The binder covers a patch on a bacterial ester cyclase where three loop segments and a short stretch of helix come together, mixing exposed hydrophobic side chains with glutamates and accessible backbone. The starting design, a 65-residue minibinder, meets it with its first strand, the adjoining loop and its helix.

Target: MTRGELNEIINNFFEAMNQYDVEKMGEFCTEDIVADEVAEPEPFSGVDAFKQAYSDLFQGYPNCTVKVEECSVDGSAVICQVRWRATNSGPFRGAEPTGKDVDLRIAYFFKLKDGKISRITEYYDVATLLVQQGQLEL

Starting binder: ELPRHTVRLKSKIEGHNIIADYDFIEKRAYVFADGEQKVSEDVDSLNSAYKVLISEGAKLVEELQ

In silico complex, binder last:
Amino acid sequence: MTRGELNEIINNFFEAMNQYDVEKMGEFCTEDIVADEVAEPEPFSGVDAFKQAYSDLFQGYPNCTVKVEECSVDGSAVICQVRWRATNSGPFRGAEPTGKDVDLRIAYFFKLKDGKISRITEYYDVATLLVQQGQLEL
Amino acid sequence: ELPRHTVRLKSKIEGHNIIADYDFIEKRAYVFADGEQKVSEDVDSLNSAYKVLISEGAKLVEELQ
């Protein structure tokens, strides 16, 4: 695949995310996609679990936006730095909404196979998120 | 004041105040619901300590139903 083709897939994926369209997001993914949020102790697999994770996220943060600030292509990998902004106005993981804003820098590492995303690795600063939410006292 | 190597996580879950004091040297979280200690668990990260906090909140809601 060309660099242009890889960039187009990833841009369309983030556009679907900004439309809260979990079905469309899943269409860019392999059925056995691996989602590796490094803040979590274990990665998970499966496009249905992936879509559910984003559906849950959009329930907690229904006005969130992702802005791609930089992407680089290396072979069949795409690496993006993004800005994620949201307000926790809905319930998330059993917790009541905080009503507080989030403004996070996130690094996404994508691996592609046969024109579809086969692995997403995601890094962000958990302490920053929890402090912004009033949920961490140092 | 918390001990030097401890940070406090807090959330409100179904009207209950859930707190986890995470000692990042001991690698253990001490979880309280409405001021009462419920559990302590070995954890190896801030996010894992937060997950224990959320899990205890969910158990409390389940017990009340």

The binder's first strand forms backbone hydrogen bonds with target E96, Q135 and E137, while its helix lies against target A39, E40, R93, V126, A127, L130 and L136. All structures and effects here are computed, not measured, with each effect coming from a comparison of modeled interfaces. Mutations are always in the binder, and each mutant is built on and compared with the working design, the best so far.

The binder is changed by S11->V and K51->H, and the predicted result is enhanced binding. K51 forms a salt bridge with target E40 but sits near the like charge of target R93. H51 hydrogen bonds to E40 and packs against target P41, plausibly easing that repulsion, although binder N47 loses its own bond to E40. V11, like the serine, only grazes the target. Both mutations enter the working design.

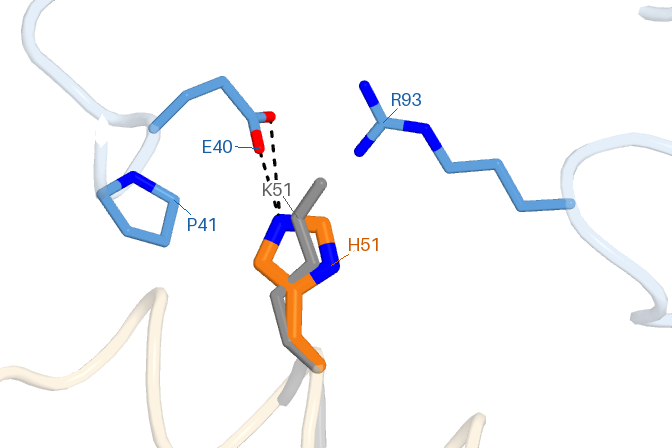
K51->H beside target E40, P41 and R93, with the old side chain gray, the new one orange and target residues blue. Each close-up shows one of several predicted models, with close polar atoms joined by dashes; some don't hold up in repeat predictions, and the text doesn't count them.

From what the model says, V7->A, N47->V and S48->R likely enhance binding. R48 reaches target P41, where serine had no steady contact. V47 gives up a hydrogen bond to the target A39 backbone but still touches target V126, and binder H51 switches its bond from E40 to that backbone. A7 loses most of valine's packing on target L136 and L138. Added cover over P41 may outweigh the losses, and all three are kept.

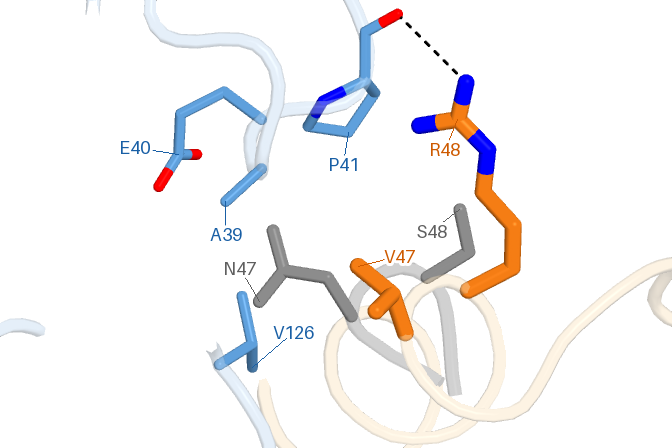
N47->V and S48->R with target A39, E40, P41 and V126.

Under L2->V, E14->L, G15->I and R48->I, predicted affinity drops sharply, and the model cannot place the binder reliably. In the working design, L2 rests on target E137 and L138, R48 on P41, and the backbone at 14 and 15 bonds to target E96. A branched residue replacing glycine could distort that loop, though any of the four may contribute. The mutant is discarded.

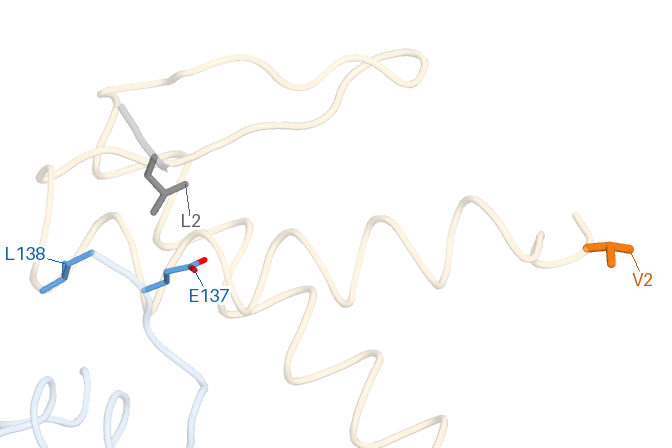
L2->V, overlaid on the earlier pose, near target E137 and L138.

When H5->N and H51->N are modeled, the complex is about as stable as before. Position 5 has no steady contact either way. N51 trades histidine's packing on target E40 and P41 and its bond to A39 for hydrogen bonds to target E40 and R93, apparently an even exchange. The working design stands.

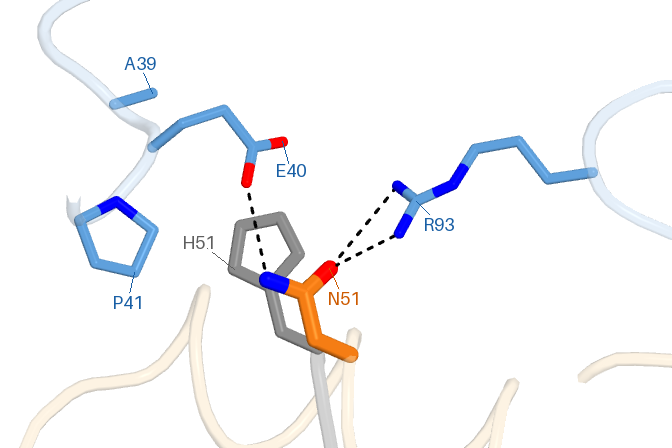
H51->N among target A39, E40, P41 and R93.

Our calculations indicate that Y22->W, E26->K and E56->Q favor complex formation. None of these positions contacts the target steadily, before or after. Elsewhere, binder L46 gains packing on target V126 and A127, and K10 on Q135, while V47 leaves V126 and H51 loses its bond to A39. The effect seems indirect, perhaps a shifted helix or less negative charge facing an acidic target. All three carry forward.

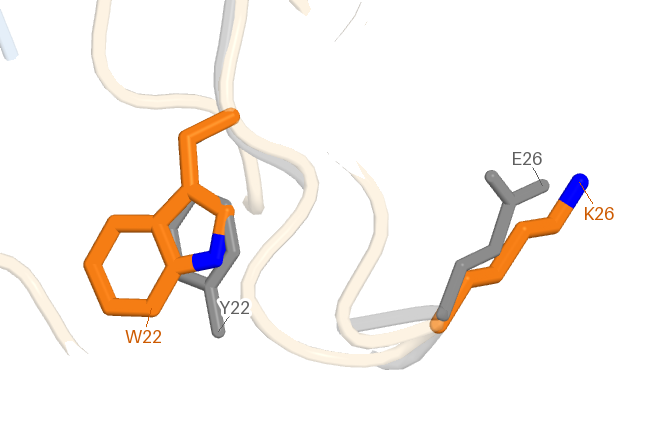
Y22->W and E26->K, with no target residue close enough to draw.

If we introduce A7->V, L9->P and K10->I, we expect much looser binding. V7 touches target L138, P9 still packs on L136, and I10 retains the backbone bond to Q135. However, K10's salt bridge to target E137 disappears, even as binder R8 forms one. Proline lacks a backbone NH and probably disturbs the strand. The mutations are dropped.

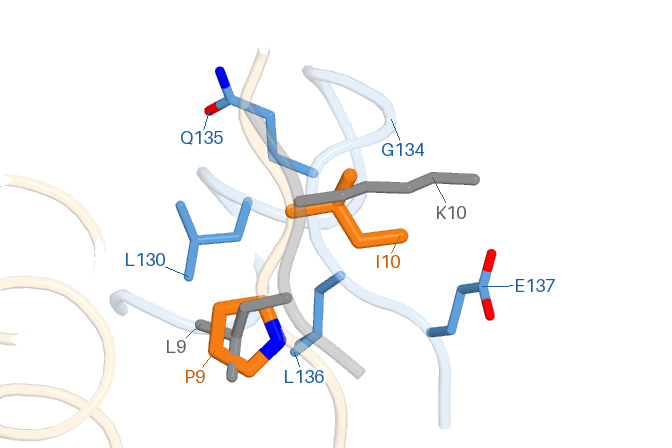
K10->I and L9->P against target L130, Q135, L136 and E137.

With R8->E, K10->L, E14->N and V47->S, the predicted consequence is severely impaired binding, with no dependable pose. Two positive charges near target E137 are removed, including its salt-bridge partner, and a negative one is added. Serine also offers less surface than V47 lays on target A39, E40 and P41. Either could matter, while N14's role is unclear. None is retained.

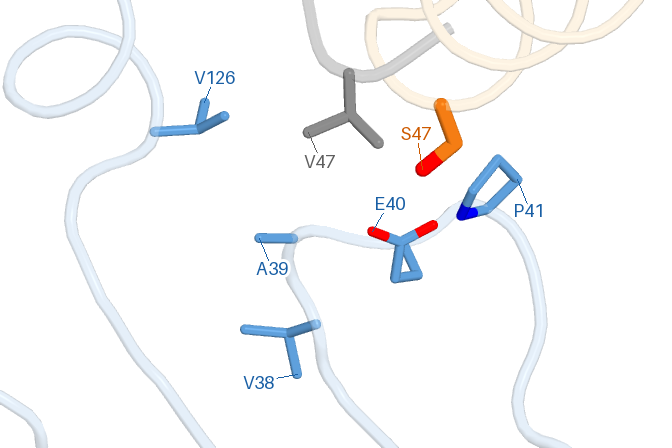
V47->S, superimposed on the earlier pose, with target A39, E40, P41 and V126.

According to the model, L9->Y and K12->Y likely diminish binding greatly. Y9 adds target L130 to leucine's contact with L136, and Y12 preserves the backbone bond and packing at target E96. Yet binder L46 loses V126 and A127, suggesting that the larger ring at 9 crowds the helix. Removing a positive charge beside E96 may also cost something. The working design is unchanged.

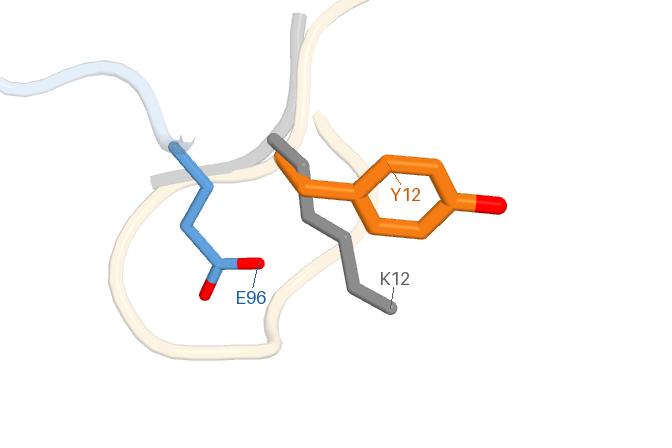
K12->Y next to target E96.

Under H5->N, E14->K, A33->M and L64->A, computed affinity goes up. Only position 14 has a steady contact, a backbone bond to target E96 that persists. Lysine plausibly suits this acidic neighbor better than glutamate does, although no salt bridge appears and the mutation is not tested alone. Binder L2 also gains packing on target L138. All four join the working design.

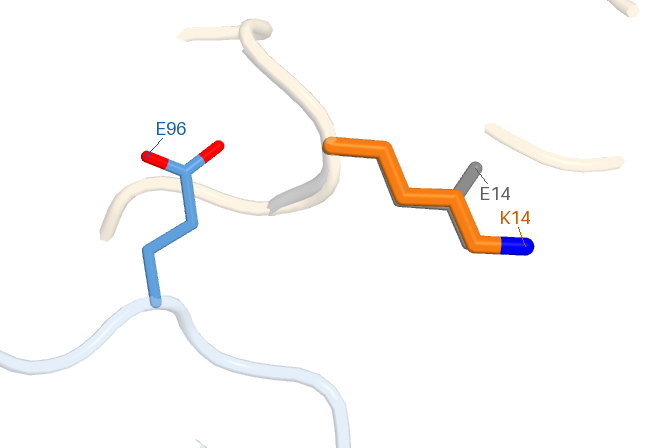
E14->K next to target E96.

When L2->A, K10->P and L46->F are modeled, the complex is strongly destabilized and no convincing arrangement emerges. Alanine shortens the side chain resting on target E137 and L138. Proline at 10 can neither form the salt bridge nor donate a backbone hydrogen bond, and phenylalanine may be too large for leucine's place against target V126, A127 and L136. The mutant is set aside.

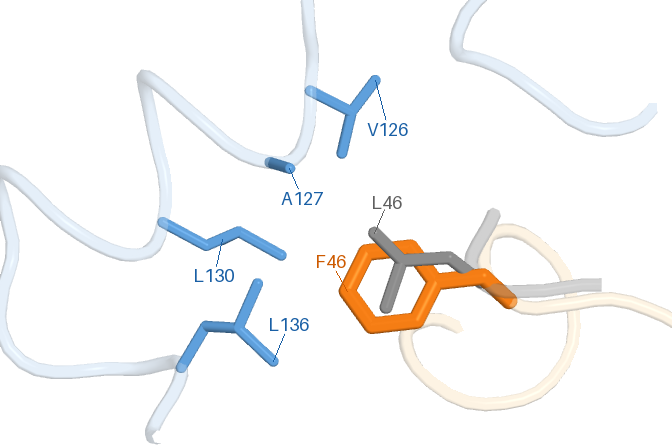
L46->F with target V126, A127, L130 and L136.

The calculations indicate that L46->A and V47->A heavily disfavor complex formation. A46 loses all of leucine's steady contacts, and A47 holds target A39 but no longer E40 or P41. Methyl groups appear too short to fill this part of the interface, so leucine and valine stay.

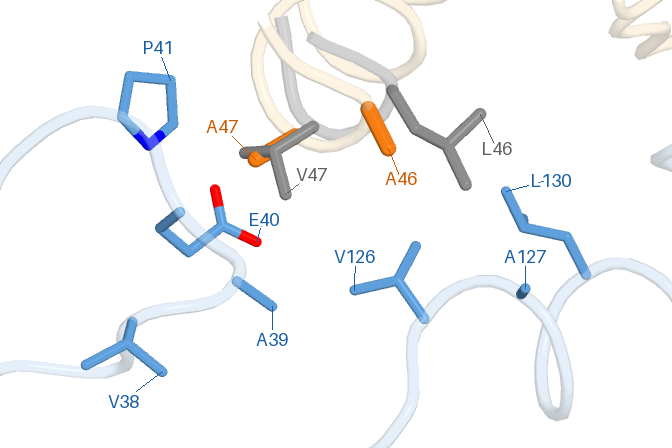
V47->A and L46->A facing target A39, E40, P41, V126, A127 and L130.

Introducing G15->N, R48->Y and H51->I is expected to loosen binding considerably. N15 still bonds through its backbone to target E96, and Y48 and I51 both pack on target P41, as their predecessors do. These contacts do not explain the decline; loop strain or the loss of polar side chains near target E40 are possibilities. None carries forward.

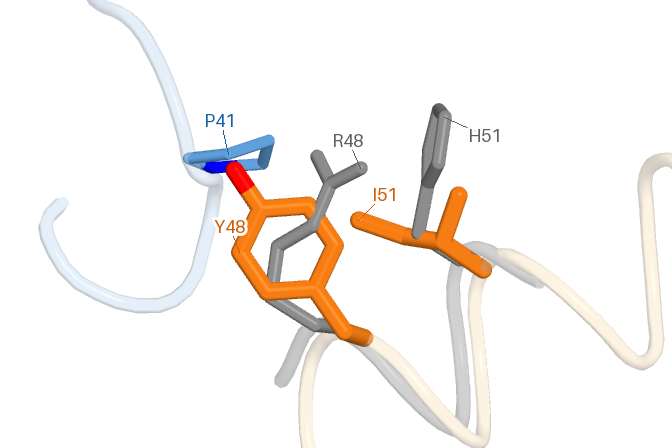
R48->Y and H51->I around target P41.

The binder is changed by I13->F, L46->V, V47->A and R48->K, and impaired binding is predicted. F13 packs on target G94 and A95, which isoleucine only brushes, but the helix loses coverage. V46 retains just L136, A47 touches A39 and V126 instead of reaching E40 and P41, and K48 leaves P41. Binder K10's salt bridge also goes. These losses seem to dominate, and the mutant is not adopted.

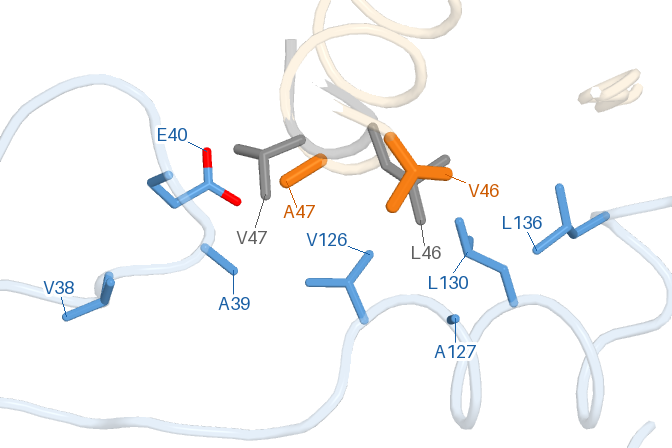
V47->A and L46->V with target A39, E40, V126, A127, L130 and L136.

The model says that R8->L, K12->L and L46->F likely weaken binding severely, and it finds no trustworthy pose. R8 and K12 bond to target E137 and E96 through their backbones. Leucine could do the same in principle, but it removes positive charge beside both glutamates. The added bulk at 46 is another suspect. The working design remains.

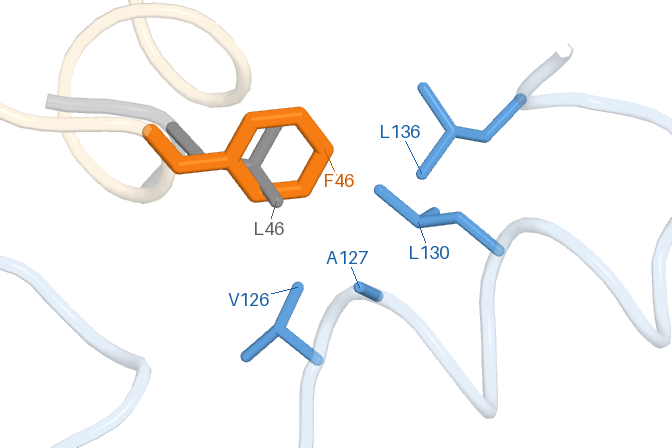
L46->F beside target V126, A127, L130 and L136.

Under V31->I and D42->P, predicted affinity holds roughly steady. Both sit in binder strands without steady target contact, before or after, which fits the lack of change. Neither is kept.

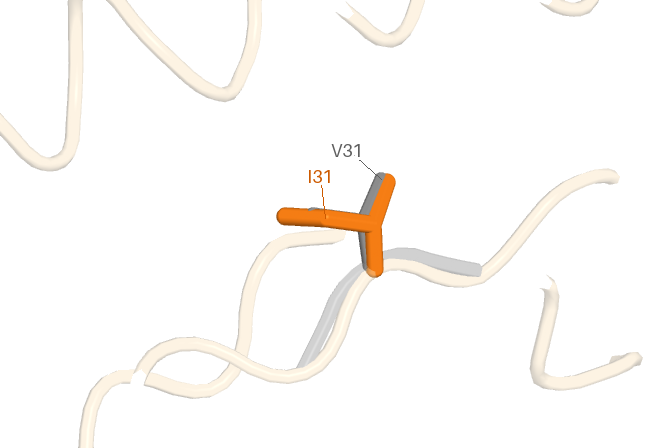
V31->I, with no target residue near enough to show.

When A7->G and K12->E are modeled, the complex is greatly destabilized, leaving the binder's placement uncertain. A7 only skims target L136, E137 and L138, but glycine may loosen the strand. E12 would put a negative charge where lysine lies against target E96, making repulsion a reasonable explanation. Both are dropped.

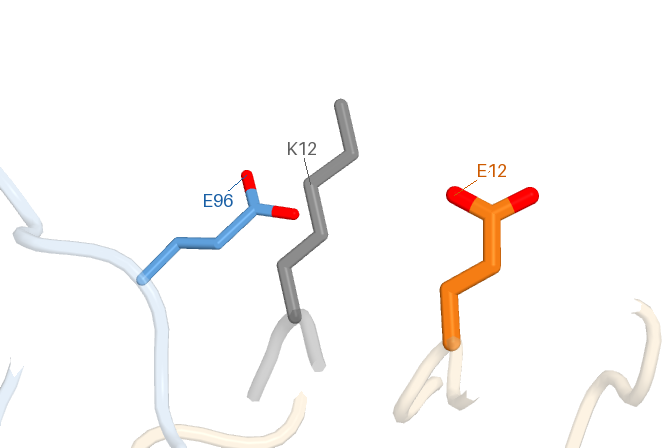
K12->E, laid onto the earlier pose, beside target E96.

Our calculations indicate that R8->S, L9->K and L46->F strongly disfavor the complex, which has no well-defined pose. Serine removes a positive charge near target E137, and lysine brings a charge to where L9 packs on hydrophobic target L136. Every mutant containing F46 loses its pose, but each carries other mutations, so phenylalanine's share is unresolved. This mutant is not taken forward.

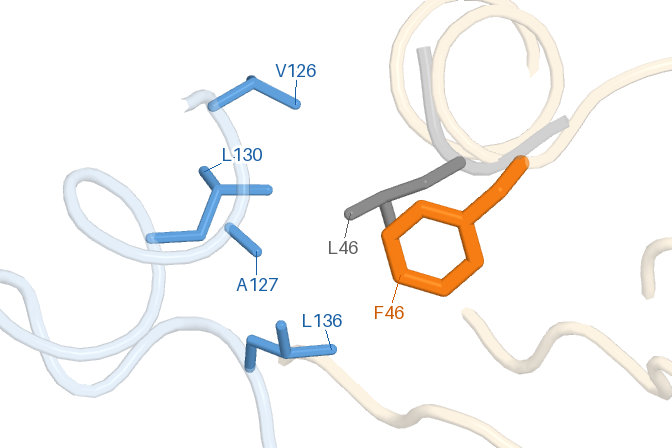
L46->F, placed on the earlier pose, with target V126, A127, L130 and L136.

The best design overall is the working design completed by H5->N, E14->K, A33->M and L64->A. It also carries V7->A, S11->V, Y22->W, E26->K, N47->V, S48->R, K51->H and E56->Q. It is predicted to bind far better than the start, with a confidently modeled interface.

Final binder: ELPRNTARLKVKIKGHNIIADWDFIKKRAYVFMDGEQKVSEDVDSLVRAYHVLISQGAKLVEEAQ

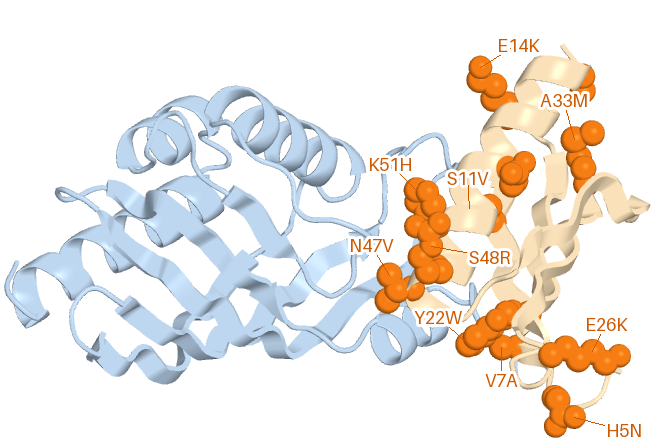
The whole final complex, with the target pale blue, the binder pale orange and side chains that differ from the start as orange spheres.

For this target, the predictions favor an intact strand and loop whose backbone bonds to target E137, Q135 and E96 from binder positions 8, 10, 12, 14 and 15. They favor positive side chains along that edge, including K10 for its salt bridge to E137, with glycine at 15. Medium-sized aliphatic residues suit the hydrophobic surface: binder L2 on target L138, L9 on L136, L46 on V126, A127 and L136, and V47 across A39 to P41. Binder Y50 covers target L130, while R48 and H51 cover P41, and asparagine appears comparable at 51.

Because the mutations come in groups, the cautions are inferences. The predictions argue against proline or glycine in the first strand, acidic residues beside the target's glutamates, smaller side chains at 46 and 47, and aromatic bulk at 9 or 46.